The target is SphR, the alkaline phosphatase synthesis transcriptional regulatory protein, from Eubacteriales; the chain shown may be a single domain of it.

Target sequence: MLTGYRCGCDDYIAKPFSVNVLKQKITVLLKRTQNDKAIFKYEGLTVDYDKMLVTINDTECKLTPTEYKLLSYMTTNQGKVLTRSILLEQIWDSDGNYVDENTLSVYIRRLRAKLEKNVAAPQYVRTVFGIGYTLGE

The binder is a nanobody, and it serves as the first reference. Residues are numbered sequentially along each chain.

Starting binder sequence: QVQLVESGGGLVQAGGSLRLSCAASGSIFEDLLFGWYRQAPGKERELVAAITGLRLRTYYADSVKGRFTISRDNAKNTVYLQMNSLKPEDTAVYYCAAQYLDEIDLYWGQGTQVTVSS

Co-folded model of the target and the binder:
């Protein structure tokens, strides 16, 4: 297996690896230096947007595509109050006709069931009374 | 269905106090979050205070912080708004509102008038 090679000290990348291992190490190093916003972290919740990987306390949390889309939107808008109309528009591409509030409530409940230690006192997906939801504090 | 009945409104002099009550029925009281709204003549209804979850998290509008206190009594299925140091600007119809934790739509009471004279 061919490893990536270099000639000088400022070009040295790696030790003998498989090509896939070397590519993976180079990719990880580039991401560490270039894109801190590719990873969201708040208490025990981590979202890796490049991998679409969600973990709670270092354990993978498997989400459906819609649940991930909802969480991804909420985490990229951490601390903002997100109304029903905003969330329906962003996640379900609502055109403003009939708004099914039950749909959002169902997904909020599902997301809390997967993320929260206590769904009656959520740590991550919080209710803002009379307005909508927010991620964290 | 959730039903809310407010009481305790009335006429009070500036600097005085009132305690509003909101009796809730038609649902398990502990499953509900509560808020108090008010609407002065010619103005939009505004959230004044809210109490959520396990009683510990509260919200107050800046205009009432330090003067108003929201609380709940699970044994009586009742939410209170203690209003101290009342000002003429606090004159409004006060509404109790409730919601479930995973819903946004509100259930409303009928409202109770609070009038603060100078």
């Amino acid at each position: 297996m061919l490893t990536g090679y270099r000639c000088g000290c400022d070009d040295y990348i790696a030790k003998p690896f498989s090509v896939n291992v070397l590519k993976q190490k180079i990719t990880v190093l580039l991401k560490r230096t270039q894109n801190d916003k590719a990873i969201f972290k708040y208490e025990g919740l981590t979202v890796d947007y490049d991998k679409m990987l969600v973990t709670i306390n270092d354990t993978e949390c498997k989400l459906t595509p819609t649940e991930y889309k909802l969480l991804s939107y909420m985490t990229t808008n951490q601390g903002k109050v997100l109304t029903r109309s905003i969330l329906l528009e962003q996640i379900w591409d609502s055109d403003g006709n009939y708004v099914d509030e039950n749909t959002l409530s169902v997904y909020i409940r599902r997301l809390r069931a997967k993320l929260e230690k206590n769904v009656a006192a959520p740590q991550y997906v919080r209710t803002v009374f009379g307005i909508g939801y927010t991620l964290g504090e | 269905q959730v039903q809310l009945v407010e009481s305790g409104g009335g006429l009070v002099q500036a600097g005085g106090s009132l305690r509003l009550s909101c009796a809730a029925s038609g649902s398990i009281f502990e499953d509900l979050l509560f808020g108090w709204y008010r609407q002065a003549p010619g103005k939009e209804r505004e959230l004044v205070a809210a109490i959520t979850g396990l009683r510990l998290r509260t919200y107050y509008a800046d205009s009432v912080k330090g003067r108003f206190t929201i609380s709940r009594d699970n044994a009586k299925n009742t939410v209170y708004l203690q209003m101290n140091s009342l000002k003429p600007e606090d004159t409004a119809v006060y509404y109790c509102a409730a919601q479930y934790l995973d819903e946004i739509d509100l259930y409303w009471g009928q409202g109770t008038q609070v009038t603060v004279s100078s």

None of the binders described here was made or tested in a laboratory: the structures are computed models, and every effect on binding is a prediction.

## Design 1: D105P + L106G

Design 1 carried D105P + L106G, two neighboring edits in CDR3, and computed binding went down sharply. In the reference, Asp105 formed a salt bridge with the target's Arg84, although it also sat near the like-charged Glu101. Leu106 packed against the target's Phe129 and Gly130. The model could not place either new residue with confidence, so their contacts cannot be read. Proline has no charge to offer Arg84 and glycine has no side chain to cover Phe129, so both losses probably mattered, but the pair does not show how much each contributed. The reference was unchanged.

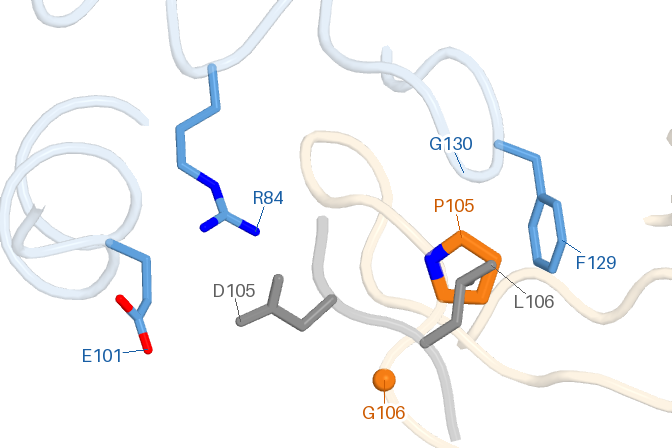
Close-up of D105P + L106G laid onto the earlier design's pose, with old side chains in gray, new ones in orange and the target's Arg84, Glu101, Phe129 and Gly130 in blue. Each close-up shows one of several predicted models, with close polar atoms joined by dashes; the discussion ignores those that don't recur across predictions.

## Design 2: A97L + D102E

Design 2 combined A97L with D102E, both in CDR3, and was strongly disfavored by the calculation. Ala97 had packed against the target's Phe129. Asp102 had done two jobs: its backbone hydrogen-bonded to the target's Ser105 and Tyr133, while its side chain formed a salt bridge with Arg109. Neither replacement was placed confidently. Both edits add bulk, and glutamate keeps the negative charge, so extra size in a close-packed region is a plausible cause. The two edits were not separated, and neither was carried forward.

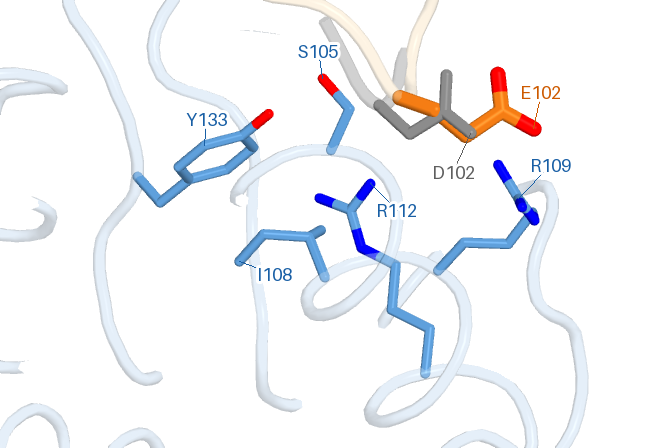
Close-up of D102E laid onto the earlier design's pose, with the target's Ser105, Ile108, Arg109, Arg112 and Tyr133.

## Design 3: L54F

Design 3 carried the single edit L54F in CDR2, and it was predicted to be neutral, scarcely different from the reference. Leu54 packed against the target's Ala121, and Phe54 did the same. Both side chains are nonpolar, which probably explains why one could stand in for the other against a small alanine. With no predicted gain, the edit was not kept, and Leu54 stayed in the reference.

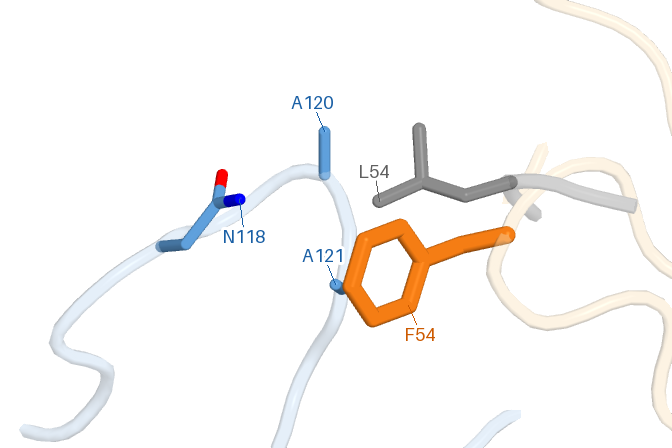
Close-up of L54F beside the target's Asn118, Ala120 and Ala121.

## Design 4: E103R + D105P

Design 4 joined E103R to D105P, again in CDR3, and the pair was predicted to be highly damaging. Glu103 had made only slight contact with the target's Ser105 and Tyr133. Its replacement, Arg103, came close to the target's Arg109, bringing two positive charges together. At position 105, proline held no lasting contact with the target, so the salt bridge between Asp105 and the target's Arg84 was gone. Charge appears unfavorable in both places, though this design cannot divide the loss between them. The reference stayed as it was.

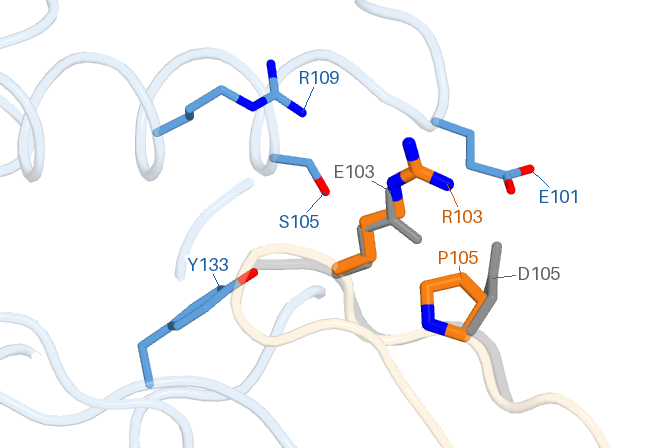
Close-up of E103R + D105P, with the old binder laid onto the new pose, near the target's Glu101, Ser105, Arg109 and Tyr133.

## Design 5: L101F

Design 5 carried L101F, an edit in the middle of CDR3, and computed binding fell by a large margin. Leu101 had packed against the target's Arg112, Ala120 and Pro122, while its backbone hydrogen-bonded to Arg112 and Thr127. The model gave Phe101 no reliable position, so none of these contacts could be confirmed. Phenylalanine is nonpolar too, so the difficulty may lie in its larger, flat ring rather than in its polarity. Leu101 was retained.

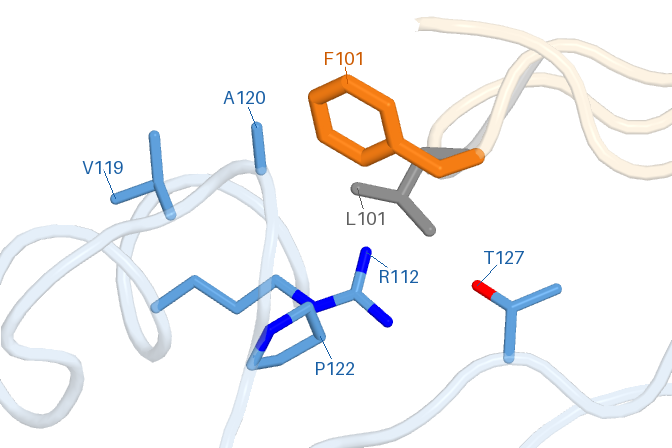
Close-up of L101F, with the target's Arg112, Val119, Ala120, Pro122 and Thr127.

## Design 6: I104F

Design 6 carried I104F in CDR3 and was predicted to be severely deleterious. Ile104 had packed against four target residues: Arg84, Ile131, Gly132 and Tyr133. Phe104 kept only the contact with Arg84. The disturbance reached its neighbors, as Asp102 lost its backbone hydrogen bond to the target's Tyr133 and Asp105 lost its salt bridge with Arg84. The bulkier aromatic ring probably did not fit the space that isoleucine had filled. Ile104 remained in the reference.

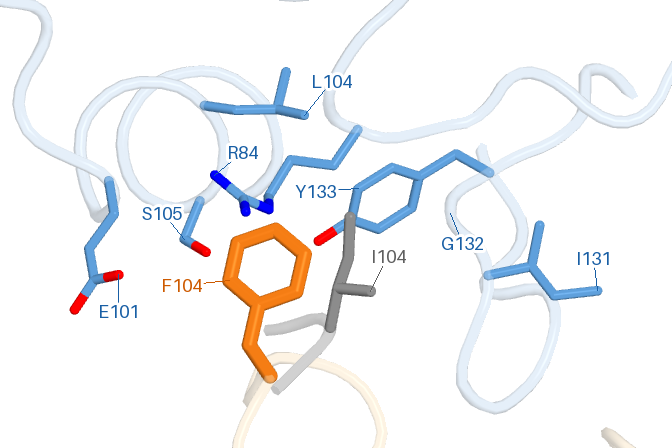
Close-up of I104F, with the target's Arg84, Glu101, Leu104, Ser105, Ile131, Gly132 and Tyr133.

## Design 7: D105Y

Design 7 carried D105Y in CDR3, and the edit was predicted to be harmful, by a plain margin rather than an extreme one. Asp105 had paired with the target's Arg84; Tyr105 made no lasting contact with the target. Nearby, the backbone hydrogen bond from Asp102 to the target's Tyr133 disappeared, as did the packing of Ile104 on Gly132. Tyrosine also removed a negative charge from beside the target's Glu101, but any relief there evidently did not make up for losing the partner of Arg84. The edit was dropped.

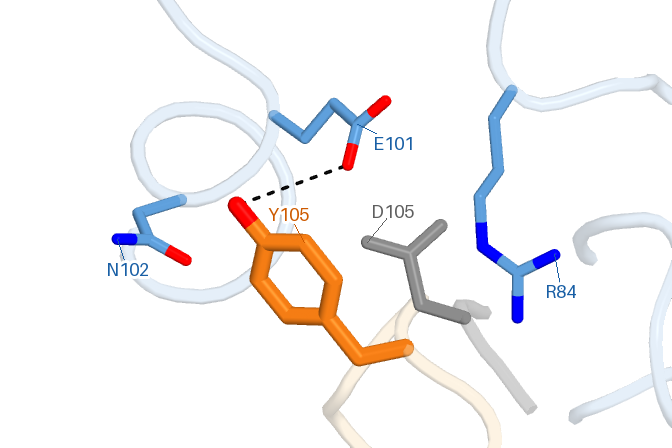
Close-up of D105Y, with the target's Arg84, Glu101 and Asn102.

## Design 8: G35N + L54Y

Design 8 paired G35N in CDR1 with L54Y in CDR2, and computed binding dropped steeply. Gly35 had made only marginal contact with the target's Phe129, and Leu54 had packed against Ala121. Neither Asn35 nor Tyr54 was placed with confidence. Phe54 had been accepted in design 3, so a large ring at position 54 is not a problem in itself; that hints at G35N, without ruling out the tyrosine's added hydroxyl. Neither edit entered the reference.

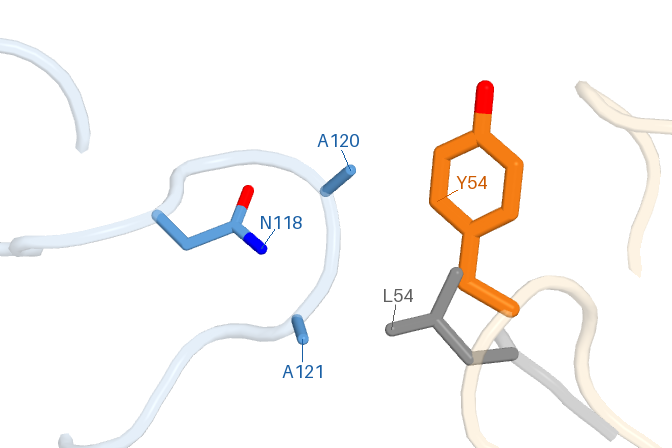
Close-up of L54Y laid onto the earlier design's pose, near the target's Asn118, Ala120 and Ala121.

## Design 9: F34L + D102N

Design 9 combined F34L in CDR1 with D102N in CDR3 and was disfavored by the calculation, clearly though not drastically. Position 34 scarcely changed, with phenylalanine and leucine each making slight contact with the target's Phe129. At position 102, the backbone hydrogen bonds to Ser105 and Tyr133 survived. Asn102 packed against Arg109 and gained a hydrogen bond to Arg112, but it could not keep the salt bridge with Arg109. Losing that negative charge is the likeliest reason for the drop, although F34L was never tried alone. The reference kept Phe34 and Asp102.

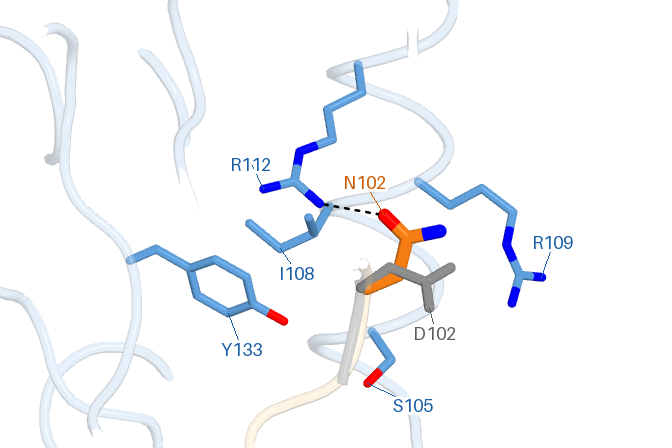
Close-up of D102N, with the target's Ser105, Ile108, Arg109, Arg112 and Tyr133.

## Design 10: D105P

Design 10 carried D105P by itself, and it was predicted to be very damaging. This isolates an edit that had appeared in designs 1 and 4, and shows that it was enough to cause a large predicted loss without a partner. Pro105 made no lasting contact with the target, so the salt bridge to Arg84 was lost, and Ala97 also stopped packing against Phe129. Proline lacks the charge needed to pair with arginine, which fits the result for tyrosine at the same position. Asp105 stayed.

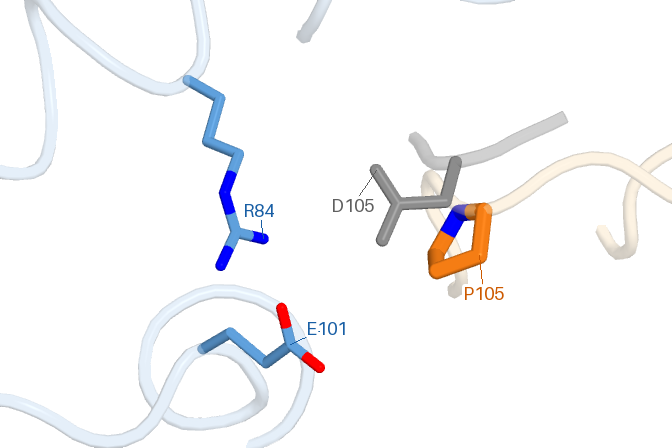
Close-up of D105P, with the target's Arg84 and Glu101.

## Design 11: G35N

Design 11 carried G35N alone, and computed binding again went down by a wide margin. The edit was therefore sufficient for a large predicted loss without L54Y, its partner in design 8. Gly35 had only grazed the target's Phe129, so little direct contact was at stake, and Asn35 had no confident placement. The probable reason is room: glycine has no side chain, and asparagine adds a polar one where the binder lies close to an aromatic residue. Gly35 was kept.

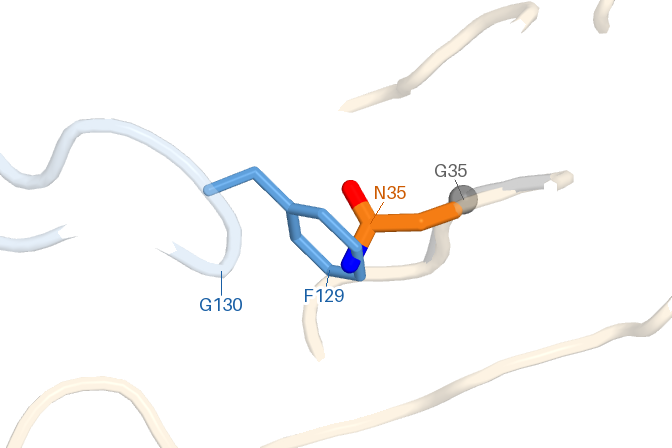
Close-up of G35N laid onto the earlier design's pose, with the target's Phe129 and Gly130.

## Design 12: L101P

Design 12 carried L101P in CDR3 and was predicted to be strongly deleterious. Here the contacts were readable. Pro101 kept the backbone hydrogen bonds to the target's Arg112 and Thr127, but lost the packing that Leu101 had made against Arg112, Ala120 and Pro122. The backbone bonds were evidently not enough on their own; the missing nonpolar contact probably accounts for at least part of the loss. Leu101 remained in place.

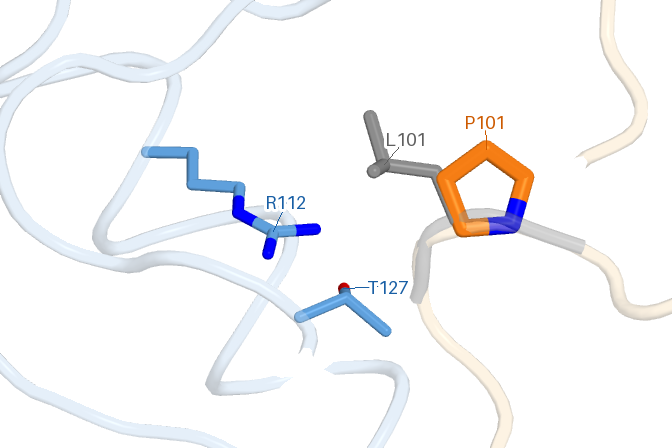
Close-up of L101P, with the old binder laid onto the new pose, near the target's Arg112 and Thr127.

## Design 13: L54P + Y59S

Design 13 combined L54P with Y59S, both in CDR2, and computed binding went up. The contacts do not explain why. Leu54 had packed against the target's Ala121, whereas Pro54 held no lasting contact, and position 59 did not steadily touch the target before or after the edit. The benefit may come from the loop itself, since proline is more rigid than leucine, but that remains a guess, and the two edits were not tested apart. Both were carried forward, making this design the new reference.

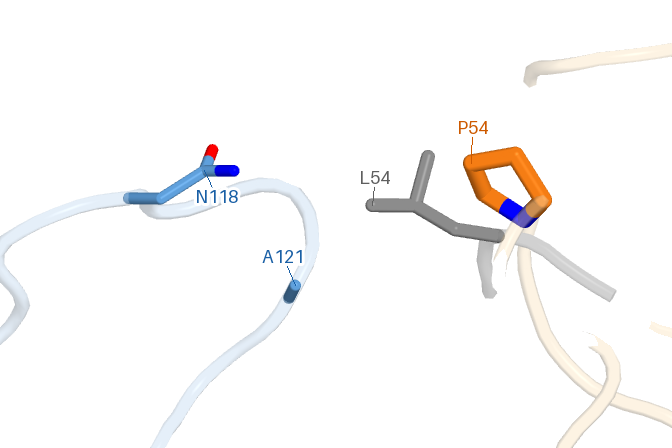
Close-up of L54P, with the target's Asn118 and Ala121.

## Design 14: I104V

Design 14 carried I104V on the new reference, and the edit was tolerated, leaving predicted binding about level. Ile104 now packed against the target's Arg84, Gly132 and Tyr133, and Val104 touched the same three. Valine is slightly smaller but equally nonpolar, which probably let it fill much the same role, in contrast to the bulkier phenylalanine of design 6. Without a predicted advantage it was not adopted, and Ile104 stayed.

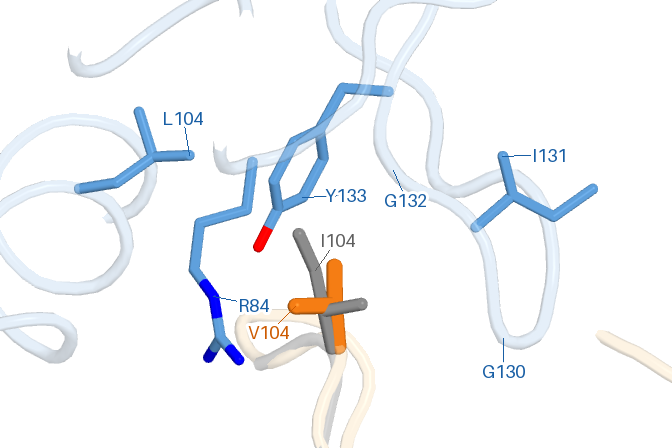
Close-up of I104V, with the target's Arg84, Leu104, Gly130, Ile131, Gly132 and Tyr133.

## Design 15: L33Y

Design 15 carried L33Y in CDR1, and the edit was predicted to be advantageous. Leu33 had packed against the target's Thr127 and Phe129. Tyr33 kept both contacts, added packing on Ala120 and formed a side-chain hydrogen bond to that residue's backbone. Nearby, Thr52 now packed on Phe129, Pro54 on Ala121, and the Arg57 side chain hydrogen-bonded to the backbone of Ala121. There were costs: Leu47 lost Phe129, and Leu101 lost its packing on Arg112 and Pro122. Tyrosine's ring and hydroxyl together probably suit this mixed surface better than leucine. L33Y joined L54P + Y59S in the reference.

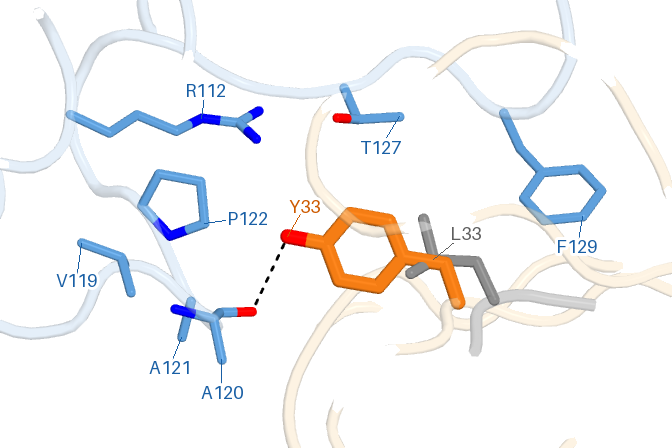
Close-up of L33Y, with the target's Arg112, Val119, Ala120, Ala121, Pro122, Thr127 and Phe129.

## Design 16: L101E + L106R

Design 16 carried L101E + L106R, two CDR3 edits, and was heavily disfavored by the calculation. In the reference, Leu101 packed against the target's Ala120 and used its backbone to hydrogen-bond with Arg112 and Thr127, while Leu106 covered Phe129 and Gly130. Neither charged replacement was confidently placed. Exchanging nonpolar side chains for charged ones at packed positions is a likely cause, but the separate effects are unknown. The reference did not change.

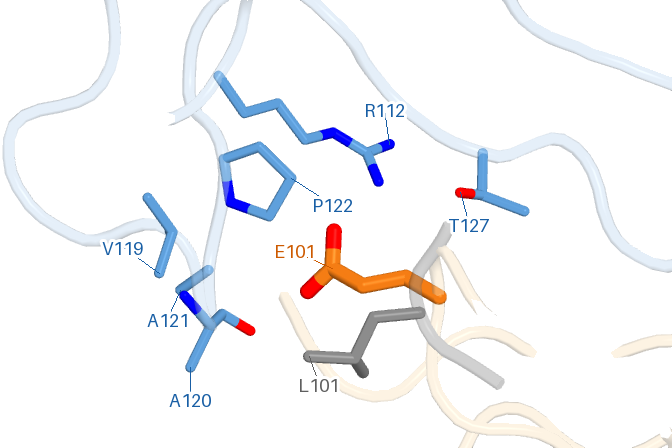
Close-up of L101E, with the target's Arg112, Val119, Ala120, Ala121, Pro122 and Thr127.

## Design 17: G35S + D102S

Design 17 carried G35S in CDR1 and D102S in CDR3, and the pair was predicted to be extremely harmful. Gly35 made slight contact with the target's Phe129. Asp102 packed against Arg109 and formed a salt bridge with it, while its backbone hydrogen-bonded to Ser105 and Tyr133. The model placed neither serine confidently. Serine is uncharged, so it could not replace the salt bridge, and it also puts a side chain where glycine had none. Either change could have contributed. Neither was retained.

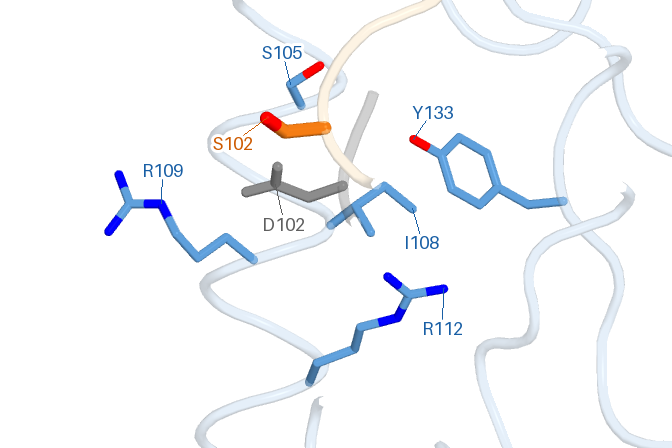
Close-up of D102S laid onto the earlier design's pose, with the target's Ser105, Ile108, Arg109, Arg112 and Tyr133.

## The final design

The overall best was design 15, which carries L33Y + L54P + Y59S relative to the start. The calculation favored it over the starting binder by a large margin, and its modeled interface was confident.

Final binder sequence: QVQLVESGGGLVQAGGSLRLSCAASGSIFEDLYFGWYRQAPGKERELVAAITGPRLRTSYADSVKGRFTISRDNAKNTVYLQMNSLKPEDTAVYYCAAQYLDEIDLYWGQGTQVTVSS

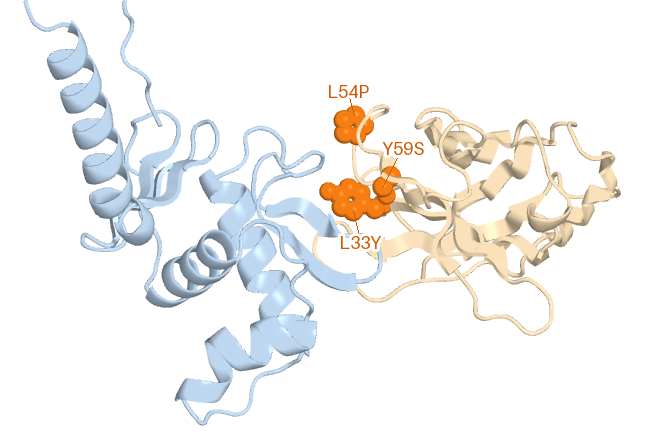
The whole final complex, with the target in pale blue, the binder in pale orange and the side chains that differ from the start as orange spheres.

## What this target wants from a binder

The predictions favor a binder that covers the target's Phe129 with nonpolar and aromatic side chains while matching the positive charges of Arg84 and Arg109. In the final model, Tyr33, Tyr37, Ala50, Thr52, Ala97, Gln99 and Leu106 all pack on Phe129. Of these, Tyr33 has the clearest support, since L33Y alone raised predicted binding; it also reaches the backbone of Ala120.

Within CDR3, position 105 calls for a negative charge opposite Arg84: proline and tyrosine both failed there in the predictions. Aspartate is also the best choice seen at 102, facing Arg109, although glutamate, asparagine and serine were each tried only alongside another edit. Position 101 favors leucine over phenylalanine or proline, and probably over glutamate. Position 104 suits a branched nonpolar side chain, either isoleucine or valine, but not phenylalanine.

Position 35 is best left as glycine; asparagine alone was predicted to be very damaging, and serine fared badly in a pair. Position 54 is more forgiving, accepting phenylalanine and, together with Y59S, proline. How L54P and Y59S share their predicted benefit is still open.

The predictions advise against extra bulk at 104, loss of negative charge at 105, and added side chains at 35. With less certainty, because the edits came in pairs, they also advise against a positive charge at 103 near Arg109 and against replacing Leu106 with glycine or arginine.